# Side-chain replacements in a minibinder against a Tenacibaculum SMI1/KNR4 protein

The target was an SMI1/KNR4 family (SUKH-1) protein from Tenacibaculum.

Target sequence: MKITDSIEKISPDKFGQFVKVYDLNLPNSYTEFILQNNGGYPDKSNFYSKKVGLDFDFDFFYSIDLEYKGNDVLDALDDLVTVNEIIDDYQIEEKELSEFLYPFGQNSGGATYCISTKDEDYGTVYLHYWDGSSLQYVCGSFEEFIEGLK

Starting binder sequence: MGLEEIVRRNQGVVAVLQKVDKSKLSYEARQYYSVAMLVFRLLMEEEDDEKRLHYSHALAKLTIQAVKRIDSDDPALERAKEESERLVAAIESR

Here is the predicted structure of the unmutated complex.
């Protein structure tokens, strides 16, 4: 898989600071990936989920840019956090969506691919739809997702 | 106004809101829209009338907040906001 339009690689030290500041516990497969490819467009754009029996389109990977505007990951994370705050403000019992999801990319419609950091389904890849904050299971790990893109 | 009519009117309002081009939503409008759609799903799946009334109240308030942040002259959106305001008033007067 070849990725175009990646930004400058994030150093392991800066990535470690990012993870610490935001209290993240991310799978090793994602860490290895982001250190080599900081955002960008893959030459493969489809994932077939055998467990779900559906095709999922993929557009681009989110970048991390701690010093400039346009930090895709932080913007997407802030969106998820804000949705959860509104949920709490209106006393909706359906919560925890944004507290346990790490956004790593999106499809062409703007739905966000996320990795779960919750203990019970750690590493699971979901597609989060902003139309109802609904969560669609995609596959069991980031490694499976990356290896399955075609 | 009874609960079933409140639910039916909220469904009508949601149908108008769902026609909005999501790519044109501001940051804040999208967030309120997203939670409104979540609450709508919960409302349609819920069987307990007390919870259904709670979700109906939240949905109407969230719709008002979303429409306020949508930069549009569409009279259908303004009518949807006004209907939601009437639903909030009806629920709060119970």

All structures and effects on binding described here were computed, not measured in a laboratory.

## 1. A58I/Q65L

The predicted effect of A58I/Q65L on affinity was strongly detrimental relative to the starting baseline. Ala58 and Gln65, in binder helix 3, had grazed target Tyr90, and Ala58 also target Ile92. The variant could not be placed reliably on the target. A branched isoleucine may have crowded a space suited to alanine, but the replacements were not separated.

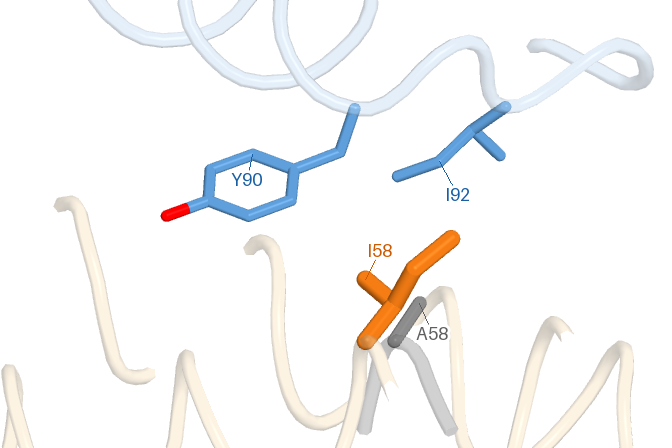
A58I beside target Tyr90 and Ile92, with the old side chain gray, the new one orange and target residues blue. These views use one predicted model apiece and draw its polar contacts as dashes; the text goes by what most predictions agree on, which may be fewer bonds.

## 2. R30E

With R30E, predicted binding went down sharply. Arg30, in binder helix 2, had formed a salt bridge with target Asp79, and no dependable complex emerged with glutamate. The charge reversal probably turned attraction into repulsion.

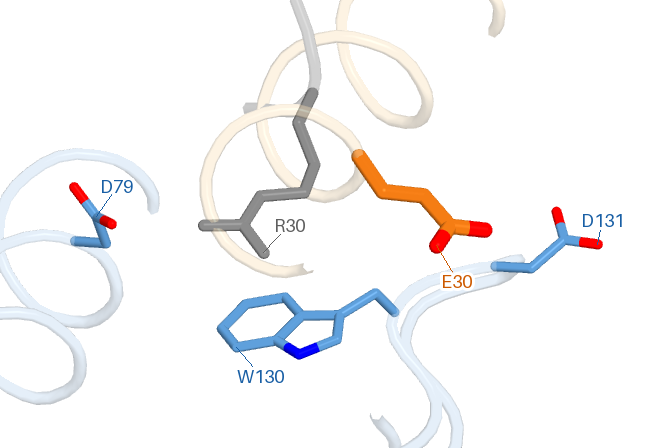
R30E with target Asp79, Trp130 and Asp131.

## 3. M37F/L42I

The computed effect of M37F/L42I on binding was negative. In binder helix 2, Met37 had rested against target Asp131, whereas Phe37 only brushed Asp131 and Gly132. Binder Ile42 preserved the leucine's contact with target Glu94. The rigid ring may have followed the target loop less well than flexible methionine, although either replacement could have contributed.

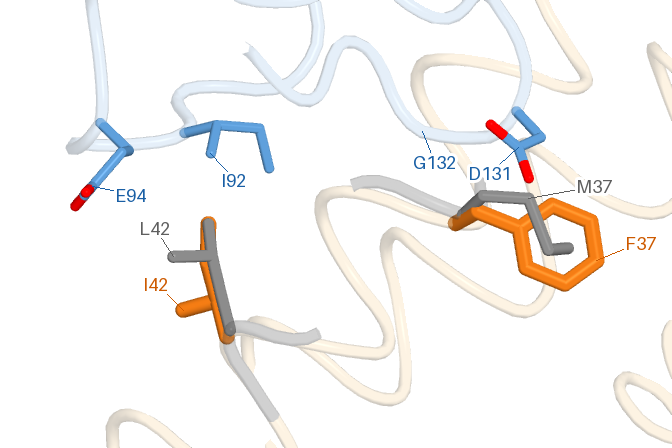
M37F/L42I with target Ile92, Glu94, Asp131 and Gly132.

## 4. S34L/L42H

All told, the S34L/L42H variant was predicted to bind far more weakly. Ser34, in binder helix 2, had nestled against target Trp130, hydrogen bonding to its backbone and to target Ser133, while binder Leu42 had met target Glu94. The variant had no convincing binding mode. Leucine is larger than serine and lacks its hydroxyl, a plausible cause that this design could not distinguish from the histidine's effect.

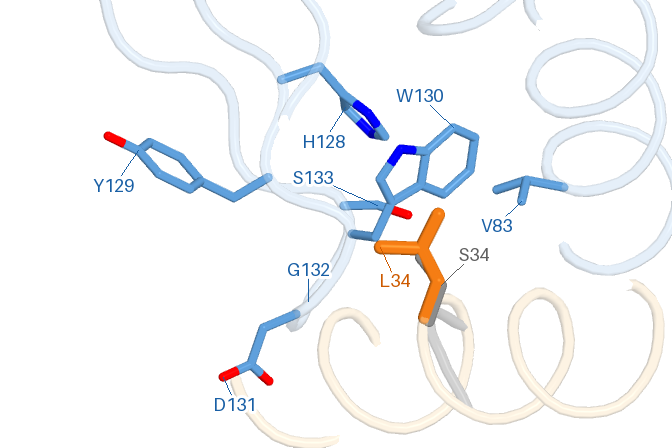
S34L laid onto the baseline's pose, near target Tyr129, Trp130 and Ser133.

## 5. R30E/L62F

For modelled affinity, R30E/L62F was severely detrimental. Binder Arg30 had paired with target Asp79, and Leu62, in binder helix 3, had lain against target Tyr90. The new contacts could not be assigned. Because R30E alone had produced a large loss, little could be inferred about the phenylalanine.

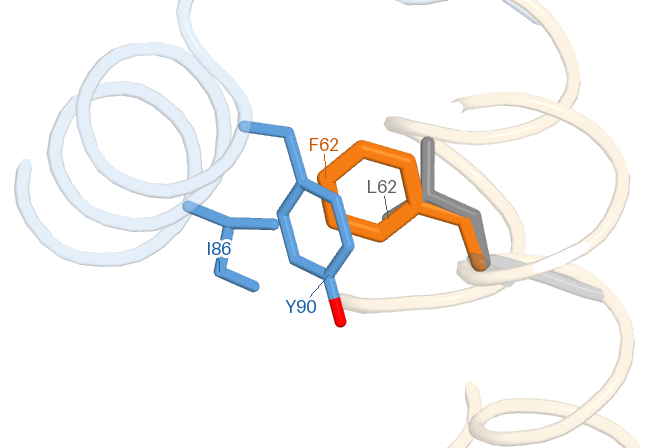
L62F superimposed on the baseline's pose, with target Ile86 and Tyr90.

## 6. K22V

Predicted binding went up with K22V. Lys22, in a binder loop, had skimmed target Asp131, whereas Val22 lightly touched target Trp130. A compact nonpolar group may have suited the tryptophan's surroundings, although such marginal contacts explained little. This design became the baseline.

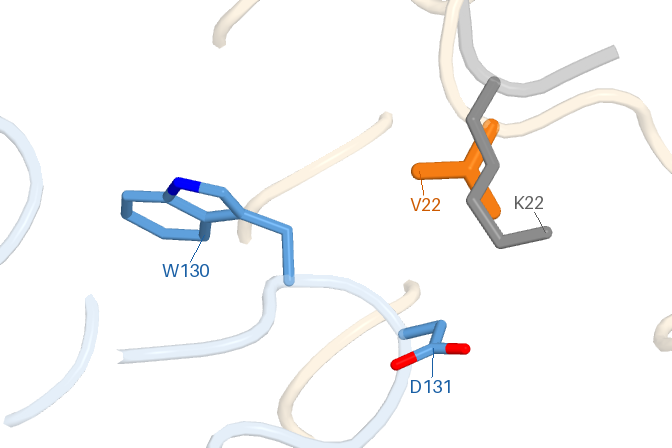
K22V with target Trp130 and Asp131.

## 7. S34L

The predicted effect of S34L on binding was strongly negative. Binder Ser34 had hydrogen bonded to the backbone of target Trp130 and to both backbone and side chain of target Ser133. Leucine alone sufficed to leave the complex without a reliable arrangement, suggesting that this close, polar site called for a small hydrogen-bonding residue.

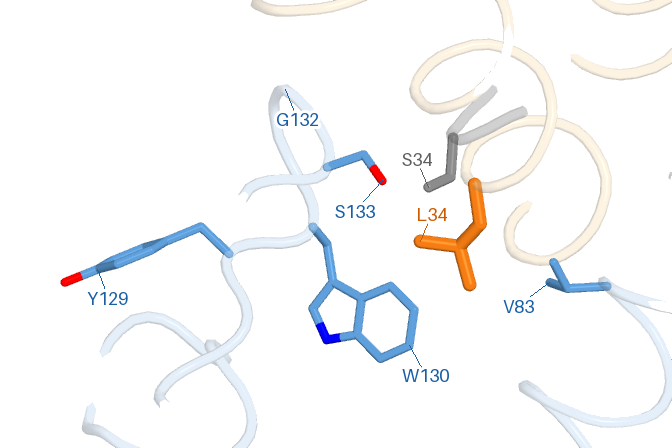
S34L with target Val83, Tyr129, Trp130, Gly132 and Ser133.

## 8. R30V/K51T

Overall, the R30V/K51T variant was expected to bind more weakly. Binder Val30 lost the arginine's salt bridge to target Asp79 and most of its contact with target Trp130. In binder helix 3, Thr51 gave up the lysine's faint contact with target Glu93. A hydrogen bond from binder Ser34 to target Ser133 also disappeared. The missing salt bridge was a likely contributor, though it was not isolated.

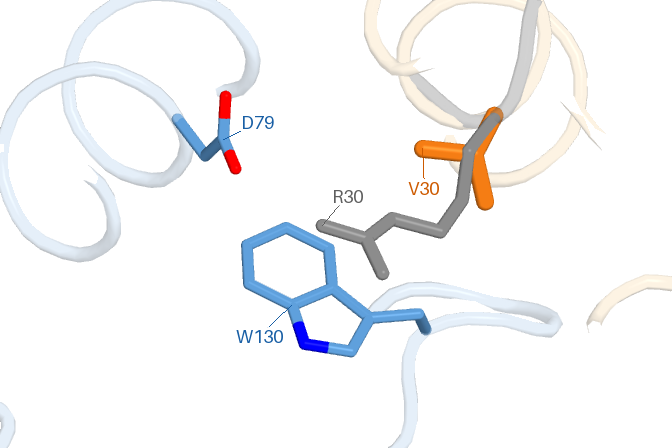
R30V with target Asp79 and Trp130.

## 9. Q65E

No appreciable effect on affinity was expected from Q65E. Binder Glu65, like the glutamine, only grazed target Tyr90, so the added charge was probably peripheral. Binder Ser34 again lost a hydrogen bond to target Ser133, here without evident cost. The baseline was retained.

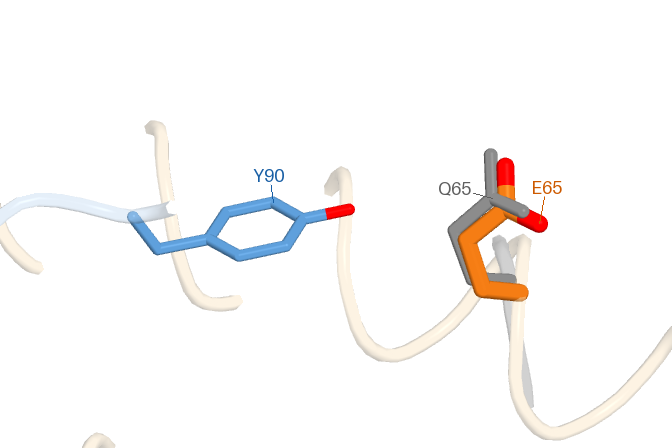
Q65E beside target Tyr90.

## 10. K61E

With K61E, computed binding stayed about level. Lysine and glutamate at this position in binder helix 3 both leaned on target Tyr90, suggesting that the contact relied on their methylene groups more than their charge. Binder Val35 gained contact with target Val83, but the replacement was not carried forward.

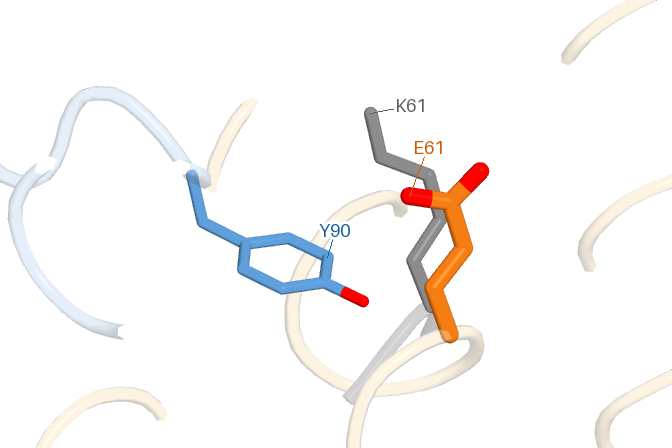
K61E beside target Tyr90.

## 11. R30K

The modelled effect of R30K on binding was negative. Binder Lys30 kept both the salt bridge to target Asp79 and the packing against target Trp130, and binder Val35 gained contact with target Val83. The contacts therefore did not explain the loss. Arginine's flat guanidinium group may have engaged the carboxylate and indole better than an ammonium group could.

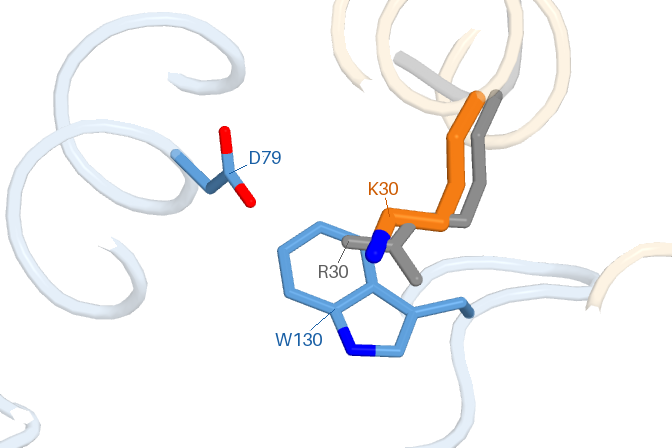
R30K with target Asp79 and Trp130.

## 12. Y27K/L42E

All told, the Y27K/L42E variant was predicted to bind more strongly. In binder helix 2, Tyr27 had simply rested against target Asp79, whereas Lys27 formed a salt bridge with it. Binder Leu42 had by now only brushed target Ile92 and Glu94. Its successor, Glu42, lay against target Lys95 but near the like charge of Glu94. Binder Leu38 lost contact with target Ile87.

Better charge matching probably outweighed these costs, although neither replacement could be credited alone. Both joined K22V in the baseline.

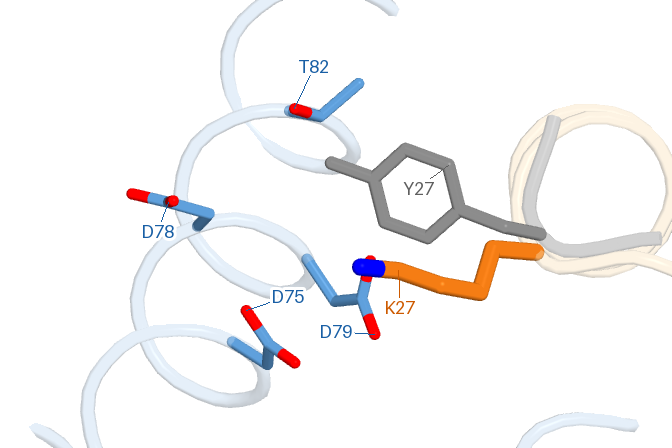
Y27K with target Asp75, Asp78, Asp79 and Thr82.

## 13. Q31N/E42L

The expected effect of Q31N/E42L on affinity was negligible. Asn31, in binder helix 2, preserved the glutamine's hydrogen bond to target Asp79 and its contacts with target Thr82 and Val83. Binder Leu42 traded contact with target Lys95 for packing against Glu94, removing the close pair of negative charges.

Elsewhere, binder Val35 and Leu38 gained contact with target Val83 and Ile87, respectively, while binder Val22 and Ser34 lost their packing against target Trp130. These shifts may have cancelled. The baseline was unchanged.

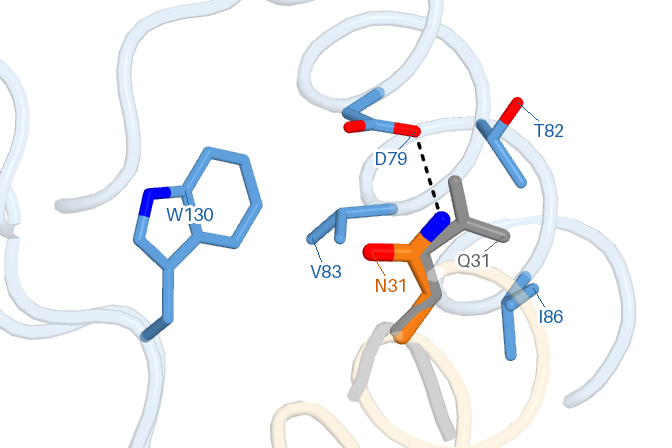
Q31N with target Asp79, Thr82, Val83, Ile86 and Trp130.

## 14. S56A

Computed binding rose with S56A. Neither serine nor alanine at this position in binder helix 3 made a persistent target contact, so no direct interaction accounted for the gain. Alanine favors helices and may have steadied the binder's fold. The replacement entered the baseline.

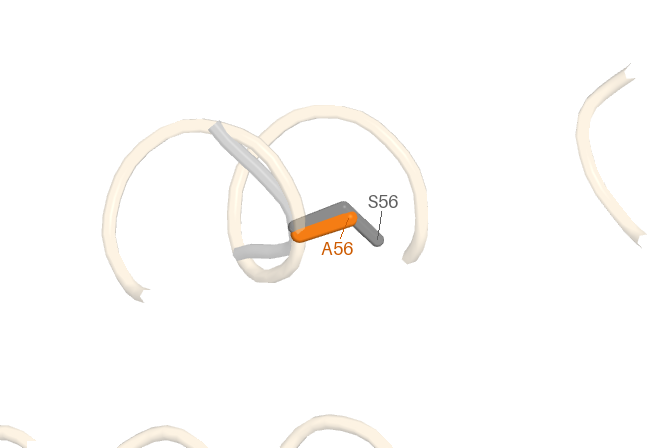
S56A, with no target residue close enough to be drawn.

## 15. E42L

The predicted effect of E42L on binding was negative. In this baseline, binder Glu42 had formed a salt bridge with target Lys95, whereas Leu42 only skimmed target Ile92 and Glu94. Binder Ser34 lost a hydrogen bond to the backbone of target Gly132, and binder Leu38 exchanged target Lys95 and Gly132 for Ile87. A new salt bridge between binder Lys51 and target Glu93 evidently did not compensate.

The same reversion had been tolerated in design 13, perhaps because there was then no bridge to Lys95 to lose, or because Q31N offset it. Glutamate was kept.

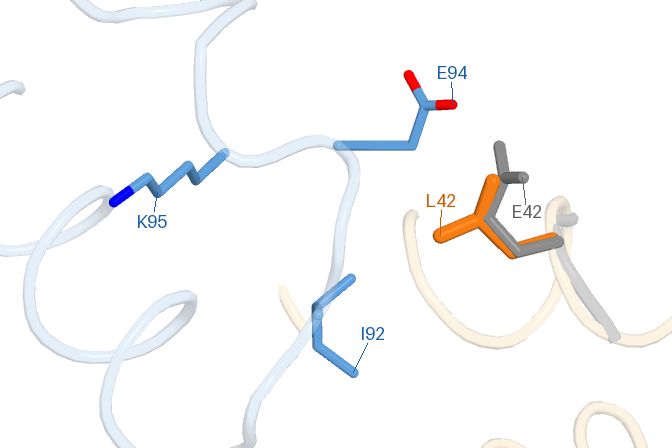
E42L with target Ile92, Glu94 and Lys95.

## 16. R41I/L62Y

Taken together, R41I/L62Y gave a variant predicted to bind far more weakly. Arg41, in binder helix 2, had lightly touched target Gly132, and binder Leu62 had lain against target Tyr90. No trustworthy complex was obtained. Crowding by the larger tyrosine and loss of a positive charge near an acidic surface were both possible causes.

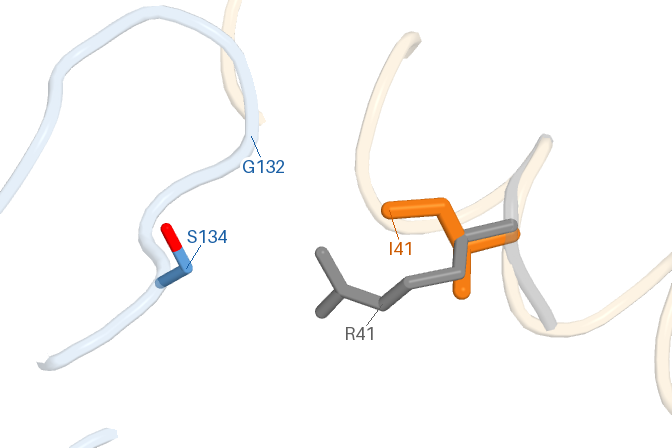
R41I laid onto the baseline's pose, with target Gly132 and Ser134.

## The resulting binder

Design 14, carrying K22V/Y27K/L42E/S56A, was the best overall. Its interface was modelled with confidence, and its predicted binding was far better than that of the starting binder.

Final sequence: MGLEEIVRRNQGVVAVLQKVDVSKLSKEARQYYSVAMLVFRELMEEEDDEKRLHYAHALAKLTIQAVKRIDSDDPALERAKEESERLVAAIESR

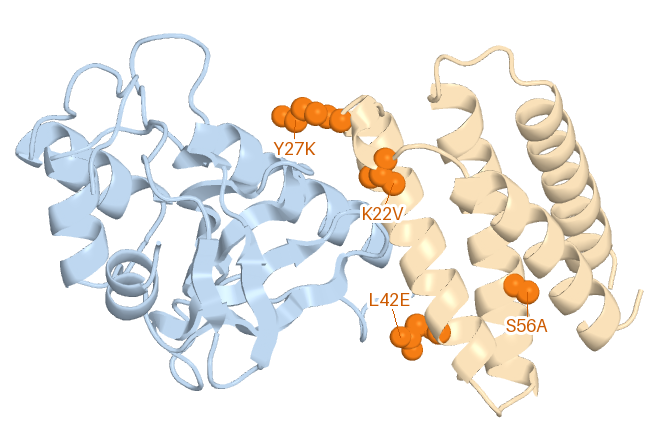
The final complex, with the target pale blue, the binder pale orange and the side chains of K22V/Y27K/L42E/S56A as orange spheres.

## What the predictions favored

The predictions favored a binder helix 2 with charges matched to the target: Lys27 and Arg30 facing target Asp79, and Glu42 facing target Lys95. Position 30 preferred arginine even to lysine. Between these charges, an amide at binder position 31 hydrogen bonded to Asp79, and the small binder Ser34 engaged the target segment from Trp130 to Ser133.

Packing surrounded these polar contacts. Binder Val22 met target Trp130, while binder Tyr33 and Met37 met target Asp131. Binder Tyr32, Val35, Val39 and Tyr55 covered the nonpolar target residues Ile86, Ile87 and Ile92, although those binder positions were never varied. In helix 3, binder Ala58, Lys61 and Leu62 lay against target Tyr90. Glutamate was tolerated at binder positions 61 and 65, and alanine was preferred to serine at 56, outside the interface.

The predictions most clearly disfavored a negative charge at binder position 30 and leucine's nonpolar bulk at 34. Larger side chains at 37, 58 and 62 also warranted caution, though that evidence came only from paired replacements.